# A nanobody against a bacterial NIPSNAP domain-containing protein

The nanobody covers a helical face of its target, a bacterial NIPSNAP domain-containing protein, and reaches onto the neighboring strands.

Target sequence: MILVRDVFQLKFGKAKEAKALVKEVVAIQRKLGFASPRLLTDLTGPYYTFVMELTFQNLAEFEKALKEIMGNPEFGQWYQKMIPLVDSGRREVYTVVE

Starting nanobody: EVQLVESGGGVVQPGGSLRLSCAASGFTSDIKFMYWYRQAAGIERELIASIHIDGSSYYVDSVKGRFTISRDNSENTMYLQMNSLRAEDTGLYYCAAETFETFLRGPGANPYWGQGTLVTVSS

A model of the two together, with the target as the first chain:
């Protein structure tokens, strides 16, 4: 099992707008049959940090899921609206220790 | 080798029009998103318009109604029609592109960039 963590640095003053848009993408993911992501914001560390976490069985299932979501028109619309609110992003992938 | 080459920049009077092009080459997979960014002197590069492979588009408020983004997927070329140009539109205009592979590394992480084309709006 793997954990995929997407970490976004939001533009100063854009956190409310970004949080509203995140609700849209969670709904899109649910329609596609994905589990609901775990959503986190900074308590400490860099300000304006937003985190989305999902688990997958393995890398192949993650790649398949990513291809499906990138082909979805509703996701495309959401992504285009989200880009101007974000300074940077990174993806971290972990093996879950059982 | 992956390249994005912008063209069509130049000098124009206020109220005038320009059409920018971005030709993409060397891509081995579909370009899912293409973008126009603008950079005025002393300011950070800003997104102004984007277009998805399905043709849907997005504009920031400062260019809505004046600029039109389009793409020709068969030619891997994107366009920006800029009408009613203002002095504030002066800057270096960059093309950017995202593929499935860039998105796999993380959303918004490292798109491909062009070198830019200069637009000057002055009387």
């Amino acid at each position: 099992m793997i954990l995929v963590r997407d970490v976004f640095q939001l533009k100063f003053g854009k956190a409310k707008e970004a949080k509203a848009l995140v609700k849209e993408v969670v709904a899109i993911q649910r329609k596609l049959g994905f589990a609901s992501p775990r959503l986190l914001t900074d308590l400490t560390g860099p300000y304006y940090t937003f985190v989305m976490e999902l688990t997958f069985q393995n890398l192949a299932e993650f790649e398949k899921a990513l291809k499906e979501i990138m082909g979805n028109p509703e996701f495309g619309q959401w992504y285009q609206k989200m880009i101007p609110l974000v300074d940077s992003g990174r993806r971290e992938v972990y093996t879950v220790v059982e | 080798e992956v390249q994005l080459v912008e063209s069509g920049g130049g000098v124009v009077q206020p109220g005038g029009s320009l059409r920018l092009s971005c030709a993409a080459s060397g891509f081995t997979s579909d370009i899912k998103f293409m973008y126009w960014y603008r950079q005025a002197a002393g300011i950070e590069r800003e997104l102004i318009a984007s277009i998805h492979i399905d043709g849907s588009s997005y504009y920031v408020d400062s260019v809505k109604g004046r600029f039109t983004i389009s793409r020709d997927n068969s030619e891997n070329t994107m366009y920006l029609q800029m009408n009613s140009l203002r002095a504030e539109d002066t800057g270096l205009y960059y093309c950017a592109a995202e593929t499935f592979e860039t998105f796999l590394r993380g959303p918004g992480a490292n798109p491909y960039w062009g070198q830019g084309t200069l637009v000057t709006v002055s009387s």

All structures and outcomes here are computer predictions, not measurements. Numbering runs sequentially along each chain, without an antibody scheme. Swapped residues always belong to the binder, and the partners they touch to the target.

## Around the target's Tyr79 and Ile83

Binder Glu98 and the backbone of Gly108 both hydrogen-bond to target Tyr79. What happens with lysine in place of each?

The pair is predicted to diminish binding sharply, and no reliable pose emerges. Two long, positive side chains may fit poorly here. The starting sequence remains the working design.

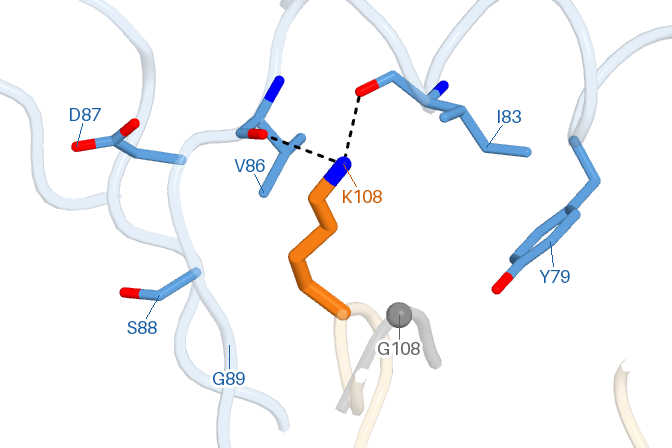
Lysine (orange) in place of Gly108 (gray), with target residues including Tyr79, Ile83 and Gly89 in blue. In every panel, a dashed line is a polar contact in that particular model; the discussion ignores those that don't recur across predictions.

Tyr35 rests on target Ile83, while Asp54 grazes Pro73. What about leucine in place of Tyr35 and glycine in place of Asp54?

This is a predicted gain, and both swaps are kept. Leu35 only brushes Ile83 and Gly54 has no steady partner, but binder Phe33 and His52 gain packing. The neighboring residues may settle better, though either swap could be responsible.

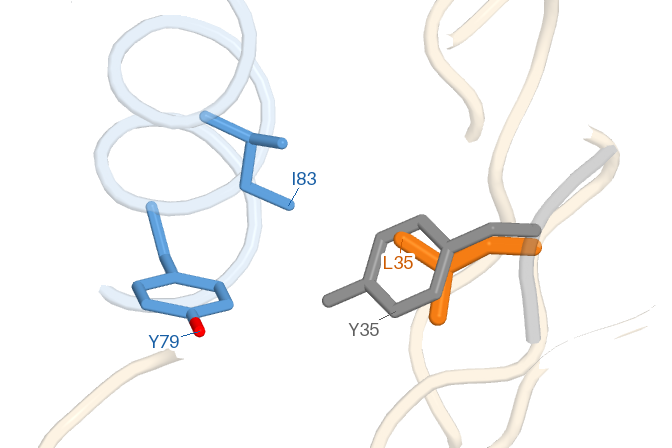
Leucine in place of Tyr35, near target Tyr79 and Ile83.

## The CDR3 and CDR2 surfaces

Phe100 lies against target Glu63, Leu66 and Lys67, and Leu104 against Leu66. How does the design fare with isoleucine in place of Phe100 and tyrosine in place of Leu104?

Predicted binding holds level, so neither is kept. Ile100 trades Glu63 for Met70, while Tyr104 adds Phe62, Glu63 and a backbone hydrogen bond to Arg91. Extra contacts need not bring an advantage.

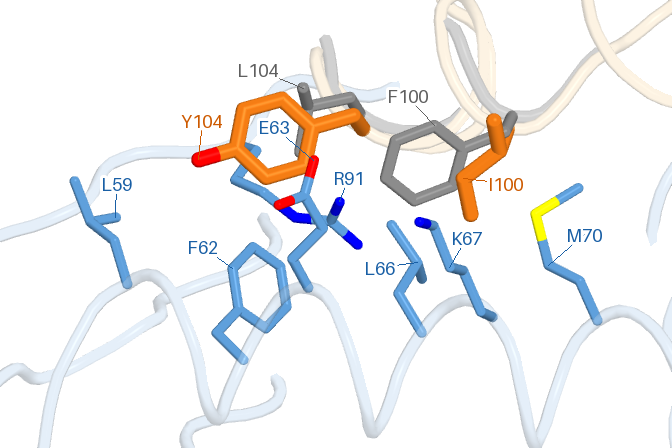
Tyrosine in place of Leu104 and isoleucine in place of Phe100, near target Phe62, Leu66 and Met70.

Lys32 touches target Met70, and Pro107 sits on Asp6 and Phe8. What follows from arginine in place of Lys32 and leucine in place of Pro107?

The swaps are expected to hurt and are dropped. Arg32 retains Met70, Leu107 exchanges Asp6 for Tyr79, and CDR2's backbone bonds to target Gln80 rearrange. Losing proline's rigidity may contribute.

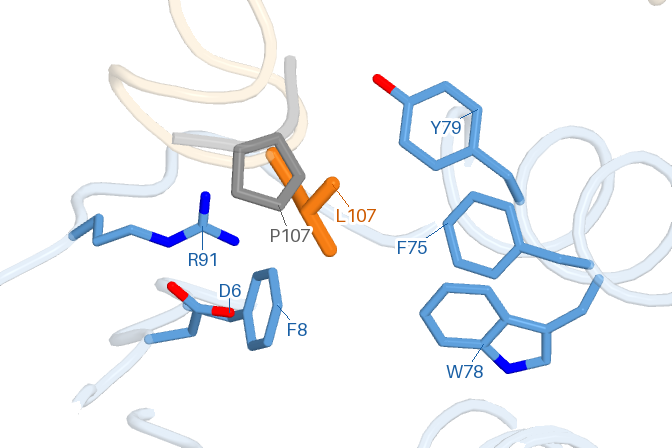
Leucine in place of Pro107, near target Asp6, Phe8 and Tyr79.

Tyr58 covers target Gln80, Lys81 and Pro84. What if leucine in place of Tyr58 accompanies serine in place of Pro107, the partner of Asp6 and Phe8?

A predicted loss leaves the working design unchanged. Leu58 gives up Pro84, and Ser107 merely skims Gly89. Reduced packing on the strands is a plausible cause, though this trial cannot separate the swaps.

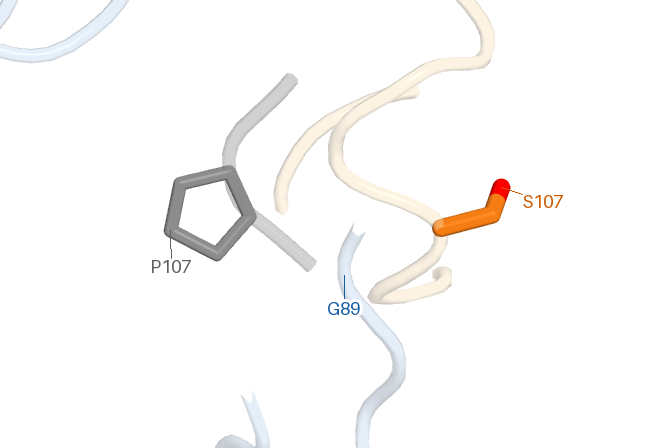
Serine in place of Pro107, near target Gly89, with the old binder overlaid on the new pose.

His52 touches target Gly71 and Gly76 and hydrogen-bonds to Met70 and Gln80; Phe100 meets Glu63, Leu66 and Lys67. What comes of phenylalanine in place of His52 and tyrosine in place of Phe100?

Little change is predicted, and neither stays. Phe52 lies on Pro73 and Gly76 without histidine's hydrogen bonds, while Tyr100 shifts toward Met70. New packing may offset the lost bonds.

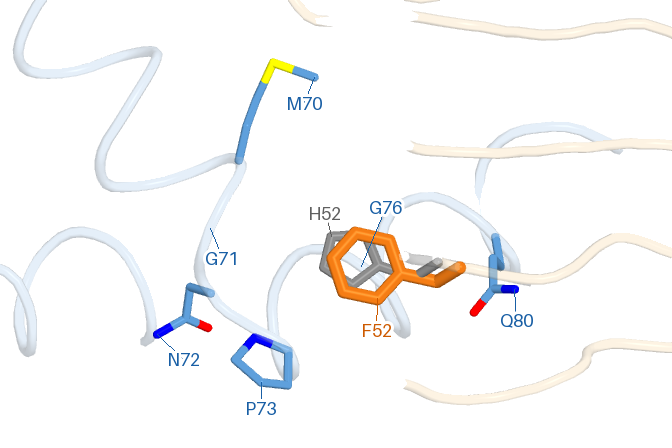
Phenylalanine in place of His52, near target Met70, Pro73 and Gly76.

Ile51 makes a backbone hydrogen bond to target Gln80, and Tyr58 spans Gln80, Lys81 and Pro84. What about threonine in place of Ile51 and isoleucine in place of Tyr58?

Expected binding is about the same, and the working design stands. Thr51 scarcely reaches Gln80, which becomes Ile58's only partner. Tyrosine's wider reach seems dispensable.

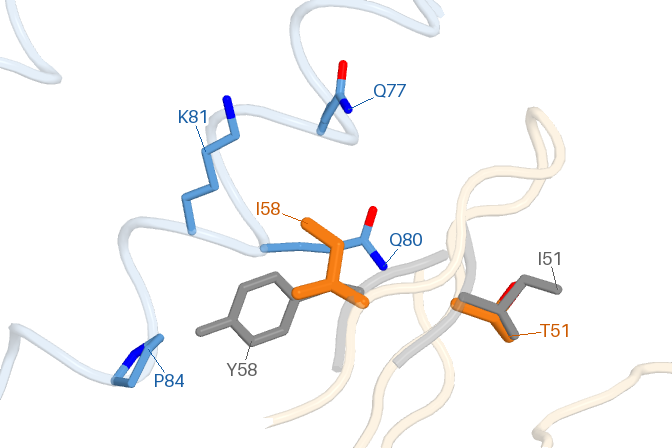
Isoleucine in place of Tyr58 and threonine in place of Ile51, near target Gln80, Lys81 and Pro84.

## The central helix and adjoining strands

Glu98 packs against target Tyr79 and hydrogen-bonds to it. What does leucine in place of Glu98 do alone?

It is predicted to boost binding and joins the working design. Leu98 touches Tyr79 and Ile83 only lightly, but binder Pro107 and Leu104 engage the strands more fully. Burying a charge beside hydrophobic residues may have cost more than the hydrogen bond repaid.

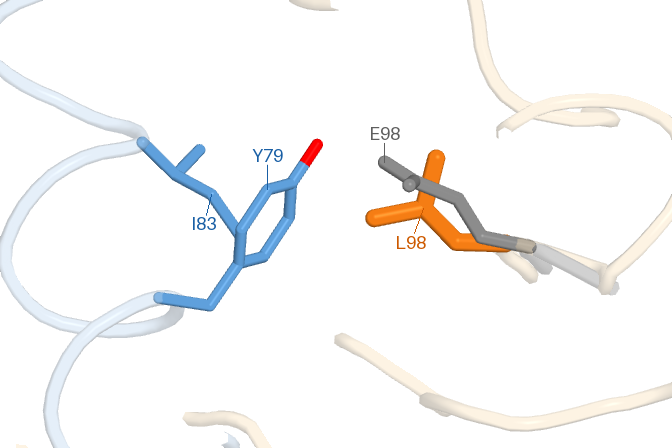
Leucine in place of Glu98, near target Tyr79 and Ile83.

Given that light contact with Tyr79 and Ile83, how does tyrosine in place of Leu98 fare?

The swap is expected to hurt, so leucine stays. Tyr98 only grazes Ile83, and binder Ser56 loses its hydrogen bond to target Gln80. The larger ring may fit this space less well.

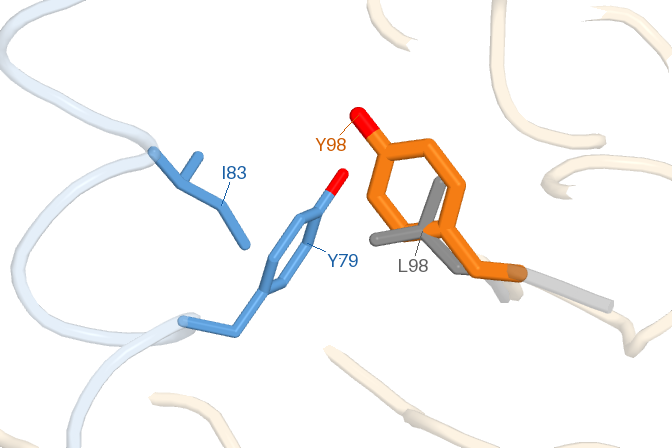
Tyrosine in place of Leu98, near target Tyr79 and Ile83.

Phe33 nestles against target Gly76, Tyr79 and Gln80, while Gly108 now skims Gly89. What happens with valine in place of Phe33 and glutamate in place of Gly108?

The predicted loss is large, and both are discarded. No dependable pose is available to explain it, but removing a central ring or crowding the glycine site could each be costly.

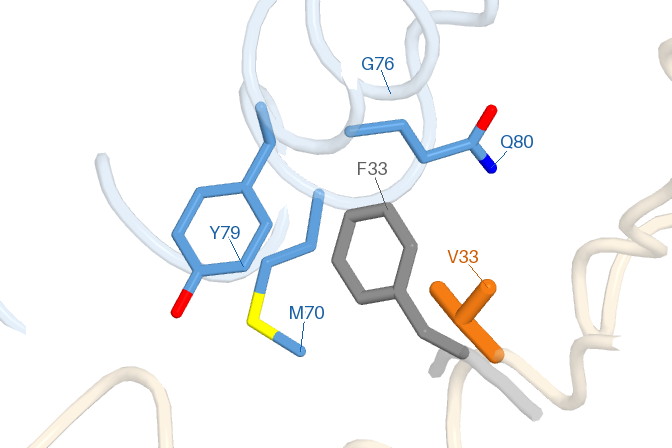
Valine in place of Phe33, near target Gly76, Tyr79 and Gln80.

Pro107 now contacts target Asp6, Phe8, Gly89, Arg90 and Arg91. What is the effect of serine in place of Pro107 by itself?

It is predicted to diminish binding, and proline remains. Ser107 finds no lasting partner, suggesting that this position needs more nonpolar surface than serine offers.

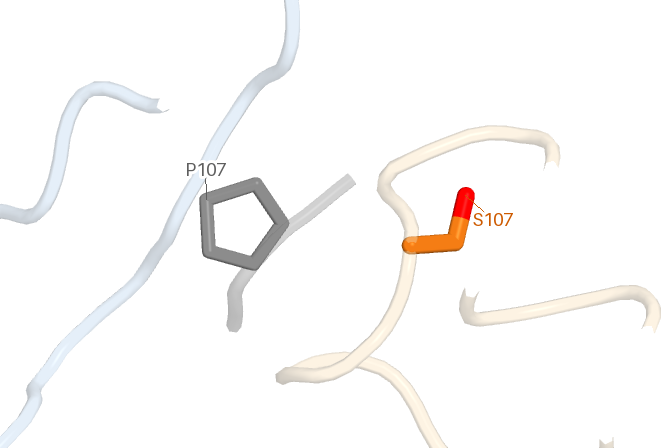
Serine in place of Pro107, with the old binder overlaid on the new pose.

Ser50 sits against target Gln80 and hydrogen-bonds to it. What about tyrosine in place of Ser50?

This is expected to hurt greatly and is rejected. The binder can no longer be placed with confidence, probably because the ring cannot fit where serine meets the helix.

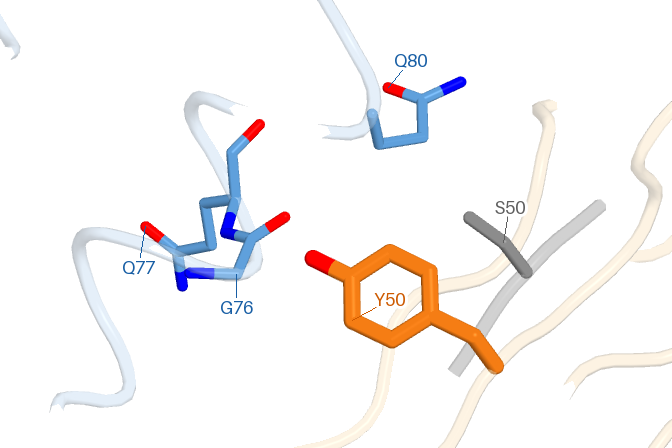
Tyrosine in place of Ser50, near target Gly76, Gln77 and Gln80.

Leu35 brushes target Ile83; Phe103 contacts Leu66, Met70 and Tyr79, with a backbone bond to Arg91. What follows from tyrosine in place of Leu35 and leucine in place of Phe103?

A large predicted loss rules out the pair. Leu103 keeps those partners, but the pose shifts: Tyr35 meets Gly76 and Gln80, while binder Phe33 leaves Tyr79 and Gln80. Tyrosine, accommodated in the starting design, may displace the helix in this altered setting.

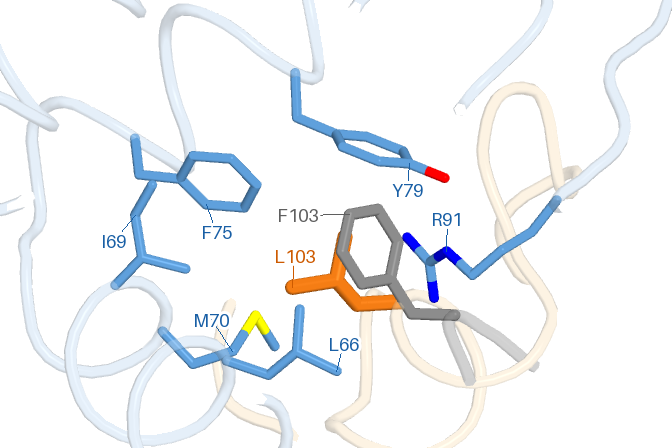
Leucine in place of Phe103, near target Leu66, Met70 and Tyr79.

Ser56 touches target Gln77 and hydrogen-bonds to Gln80, while Phe33 covers Gly76, Tyr79 and Gln80. How do asparagine in place of Phe33 and alanine in place of Ser56 fare?

They are predicted to diminish binding severely, yield no trustworthy pose, and are dropped. Suspicion again falls on losing the Phe33 ring, although that change is never tested alone.

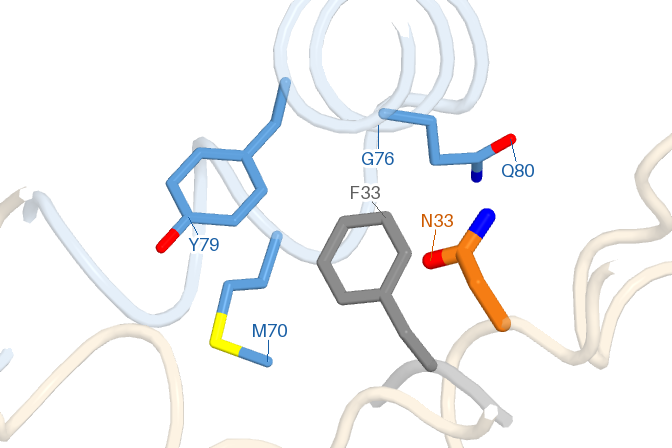
Asparagine in place of Phe33, near target Gly76, Tyr79 and Gln80.

## From the target's Met70 to Gly89

Lys32 leans on target Met70, while His52 bonds to Met70's backbone and touches Gly71 and Gly76. What happens with tyrosine in place of both Lys32 and His52?

The pair is expected to help and is carried forward. Tyr32 keeps Met70. Tyr52 hydrogen-bonds to the backbones of Met70, Gly71 and Asn72 and rests on Pro73 and Gly76. Phenylalanine here lacked those bonds, so the hydroxyl may matter, though Tyr32 could also contribute.

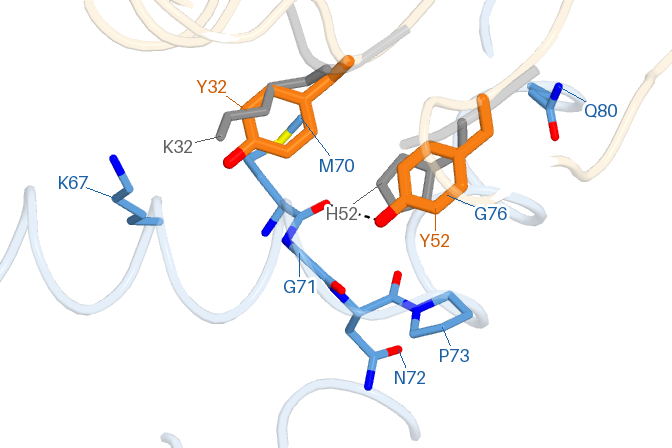
Tyrosines in place of His52 and Lys32, near target Met70, Gly71, Asn72 and Pro73.

Leu35 now packs against target Ile83, and Gly108 grazes Gly89. What about tryptophan in place of Leu35 and asparagine in place of Gly108?

The result is a steep predicted loss, and neither is retained. Trp35 meets Tyr79, Asn108 meets Ser88 and Gly89, and binder Leu47 loses Ile83. Added bulk at either site may disturb the fit.

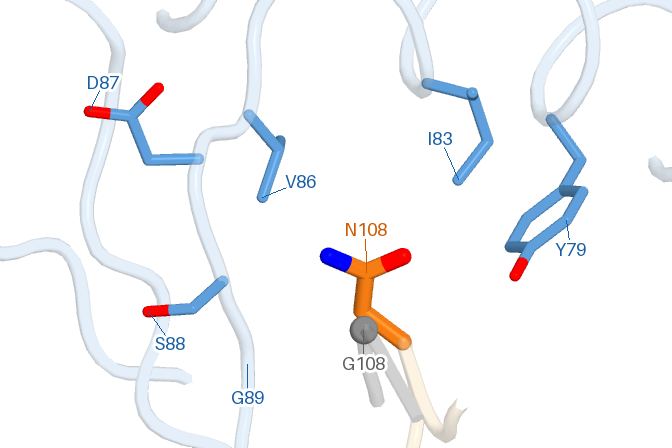
Asparagine in place of Gly108, near target Ser88 and Gly89.

Tyr58 still spans target Gln80, Lys81 and Pro84. What does arginine in place of Tyr58 do?

Predicted binding hardly moves, so tyrosine stays. Arg58 holds Gln80 and Lys81 but releases Pro84, suggesting a position tolerant even of charge.

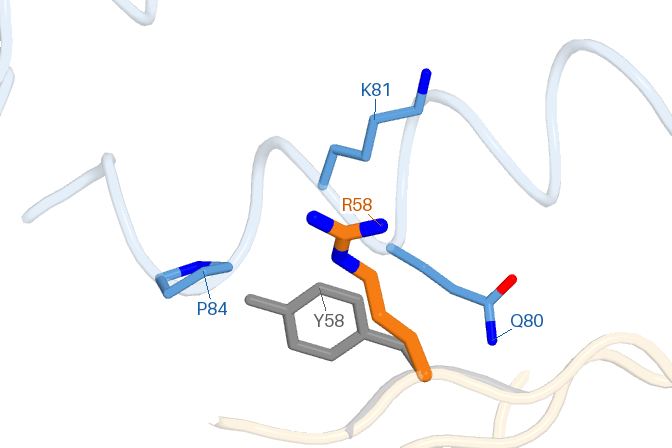
Arginine in place of Tyr58, near target Gln80, Lys81 and Pro84.

Next to that tyrosine, Ser57 lightly touches target Gln80. What comes of glutamine in place of Ser57 and valine in place of Tyr58?

No appreciable change is expected, and neither is adopted. Gln57 remains marginal, and Val58 contacts only Gln80. Covering Lys81 and Pro84 from here apparently adds little.

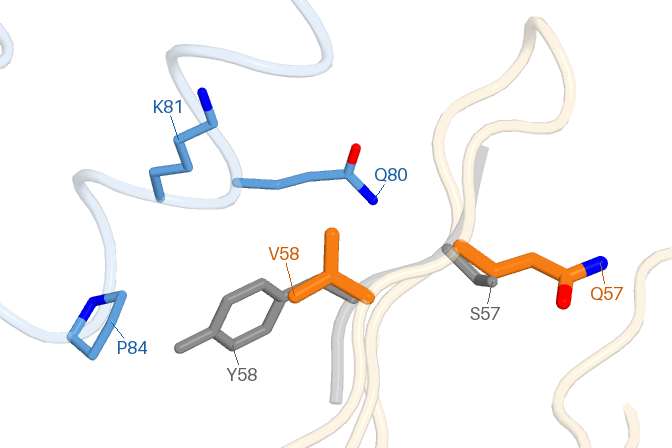
Valine in place of Tyr58 and glutamine in place of Ser57, near target Gln80, Lys81 and Pro84.

Phe103 meets target Met70, Tyr79 and Arg91, while Pro107 lies on Asp6, Phe8, Arg90 and Arg91. How do leucine in place of Phe103 and phenylalanine in place of Pro107 fare?

The prediction is essentially unchanged, as is the working design. Leu103 preserves the old contacts, while Phe107 keeps Phe8 and turns toward Tyr79, Met82, Ile83 and Val86. This hydrophobic patch may compensate for the lost strand contacts.

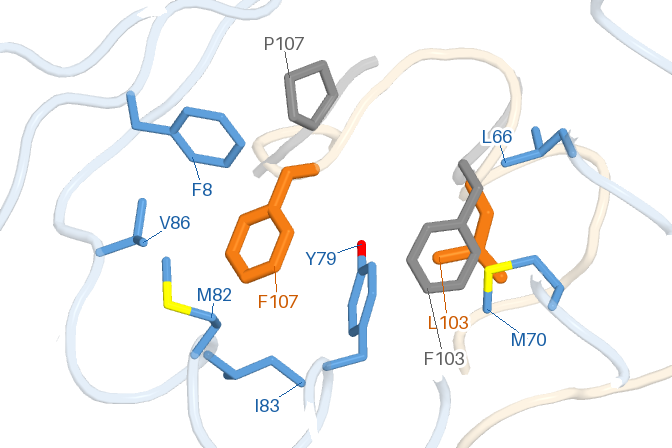
Phenylalanine in place of Pro107 and leucine in place of Phe103, near target Phe8, Met70, Tyr79 and Ile83.

## The whole interface

The best design carries Tyr32, Leu35, Tyr52, Gly54 and Leu98. It has a confidently modelled interface and a large predicted gain over the start.

Its sequence: EVQLVESGGGVVQPGGSLRLSCAASGFTSDIYFMLWYRQAAGIERELIASIYIGGSSYYVDSVKGRFTISRDNSENTMYLQMNSLRAEDTGLYYCAALTFETFLRGPGANPYWGQGTLVTVSS

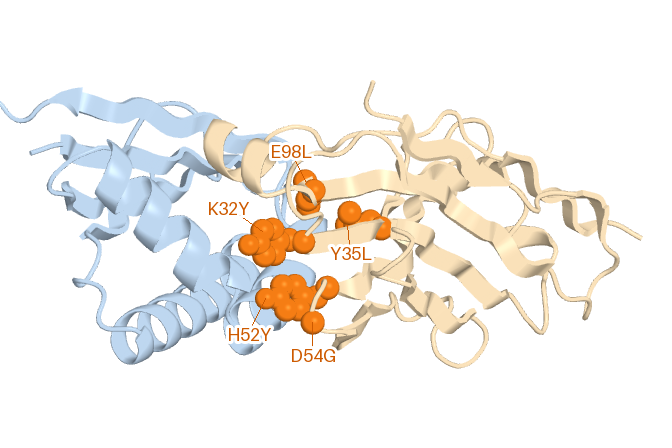
The final complex, with the target pale blue, the binder pale orange and the changed side chains as orange spheres.

Against the target's Gly76–Ile83 stretch, the predictions favor an aromatic ring at binder position 33, leucines at 35 and 98, and small hydrogen-bonding residues at 50 and 56 facing target Gln80. They favor tyrosines at 32 and 52, tested together, with the latter bonding to the target backbone from Met70 to Asn72.

In CDR3, they favor hydrophobic packing at 103 and proline at 107 against the strands, although phenylalanine at 107 is tolerated alongside Leu103. Positions 58 and 100 accept several side chains. The predictions argue against tyrosine at 50 or 98 and serine at 107. Less directly, through paired swaps, they also discourage large rings at 35, removing Phe33 and adding a side chain at Gly108.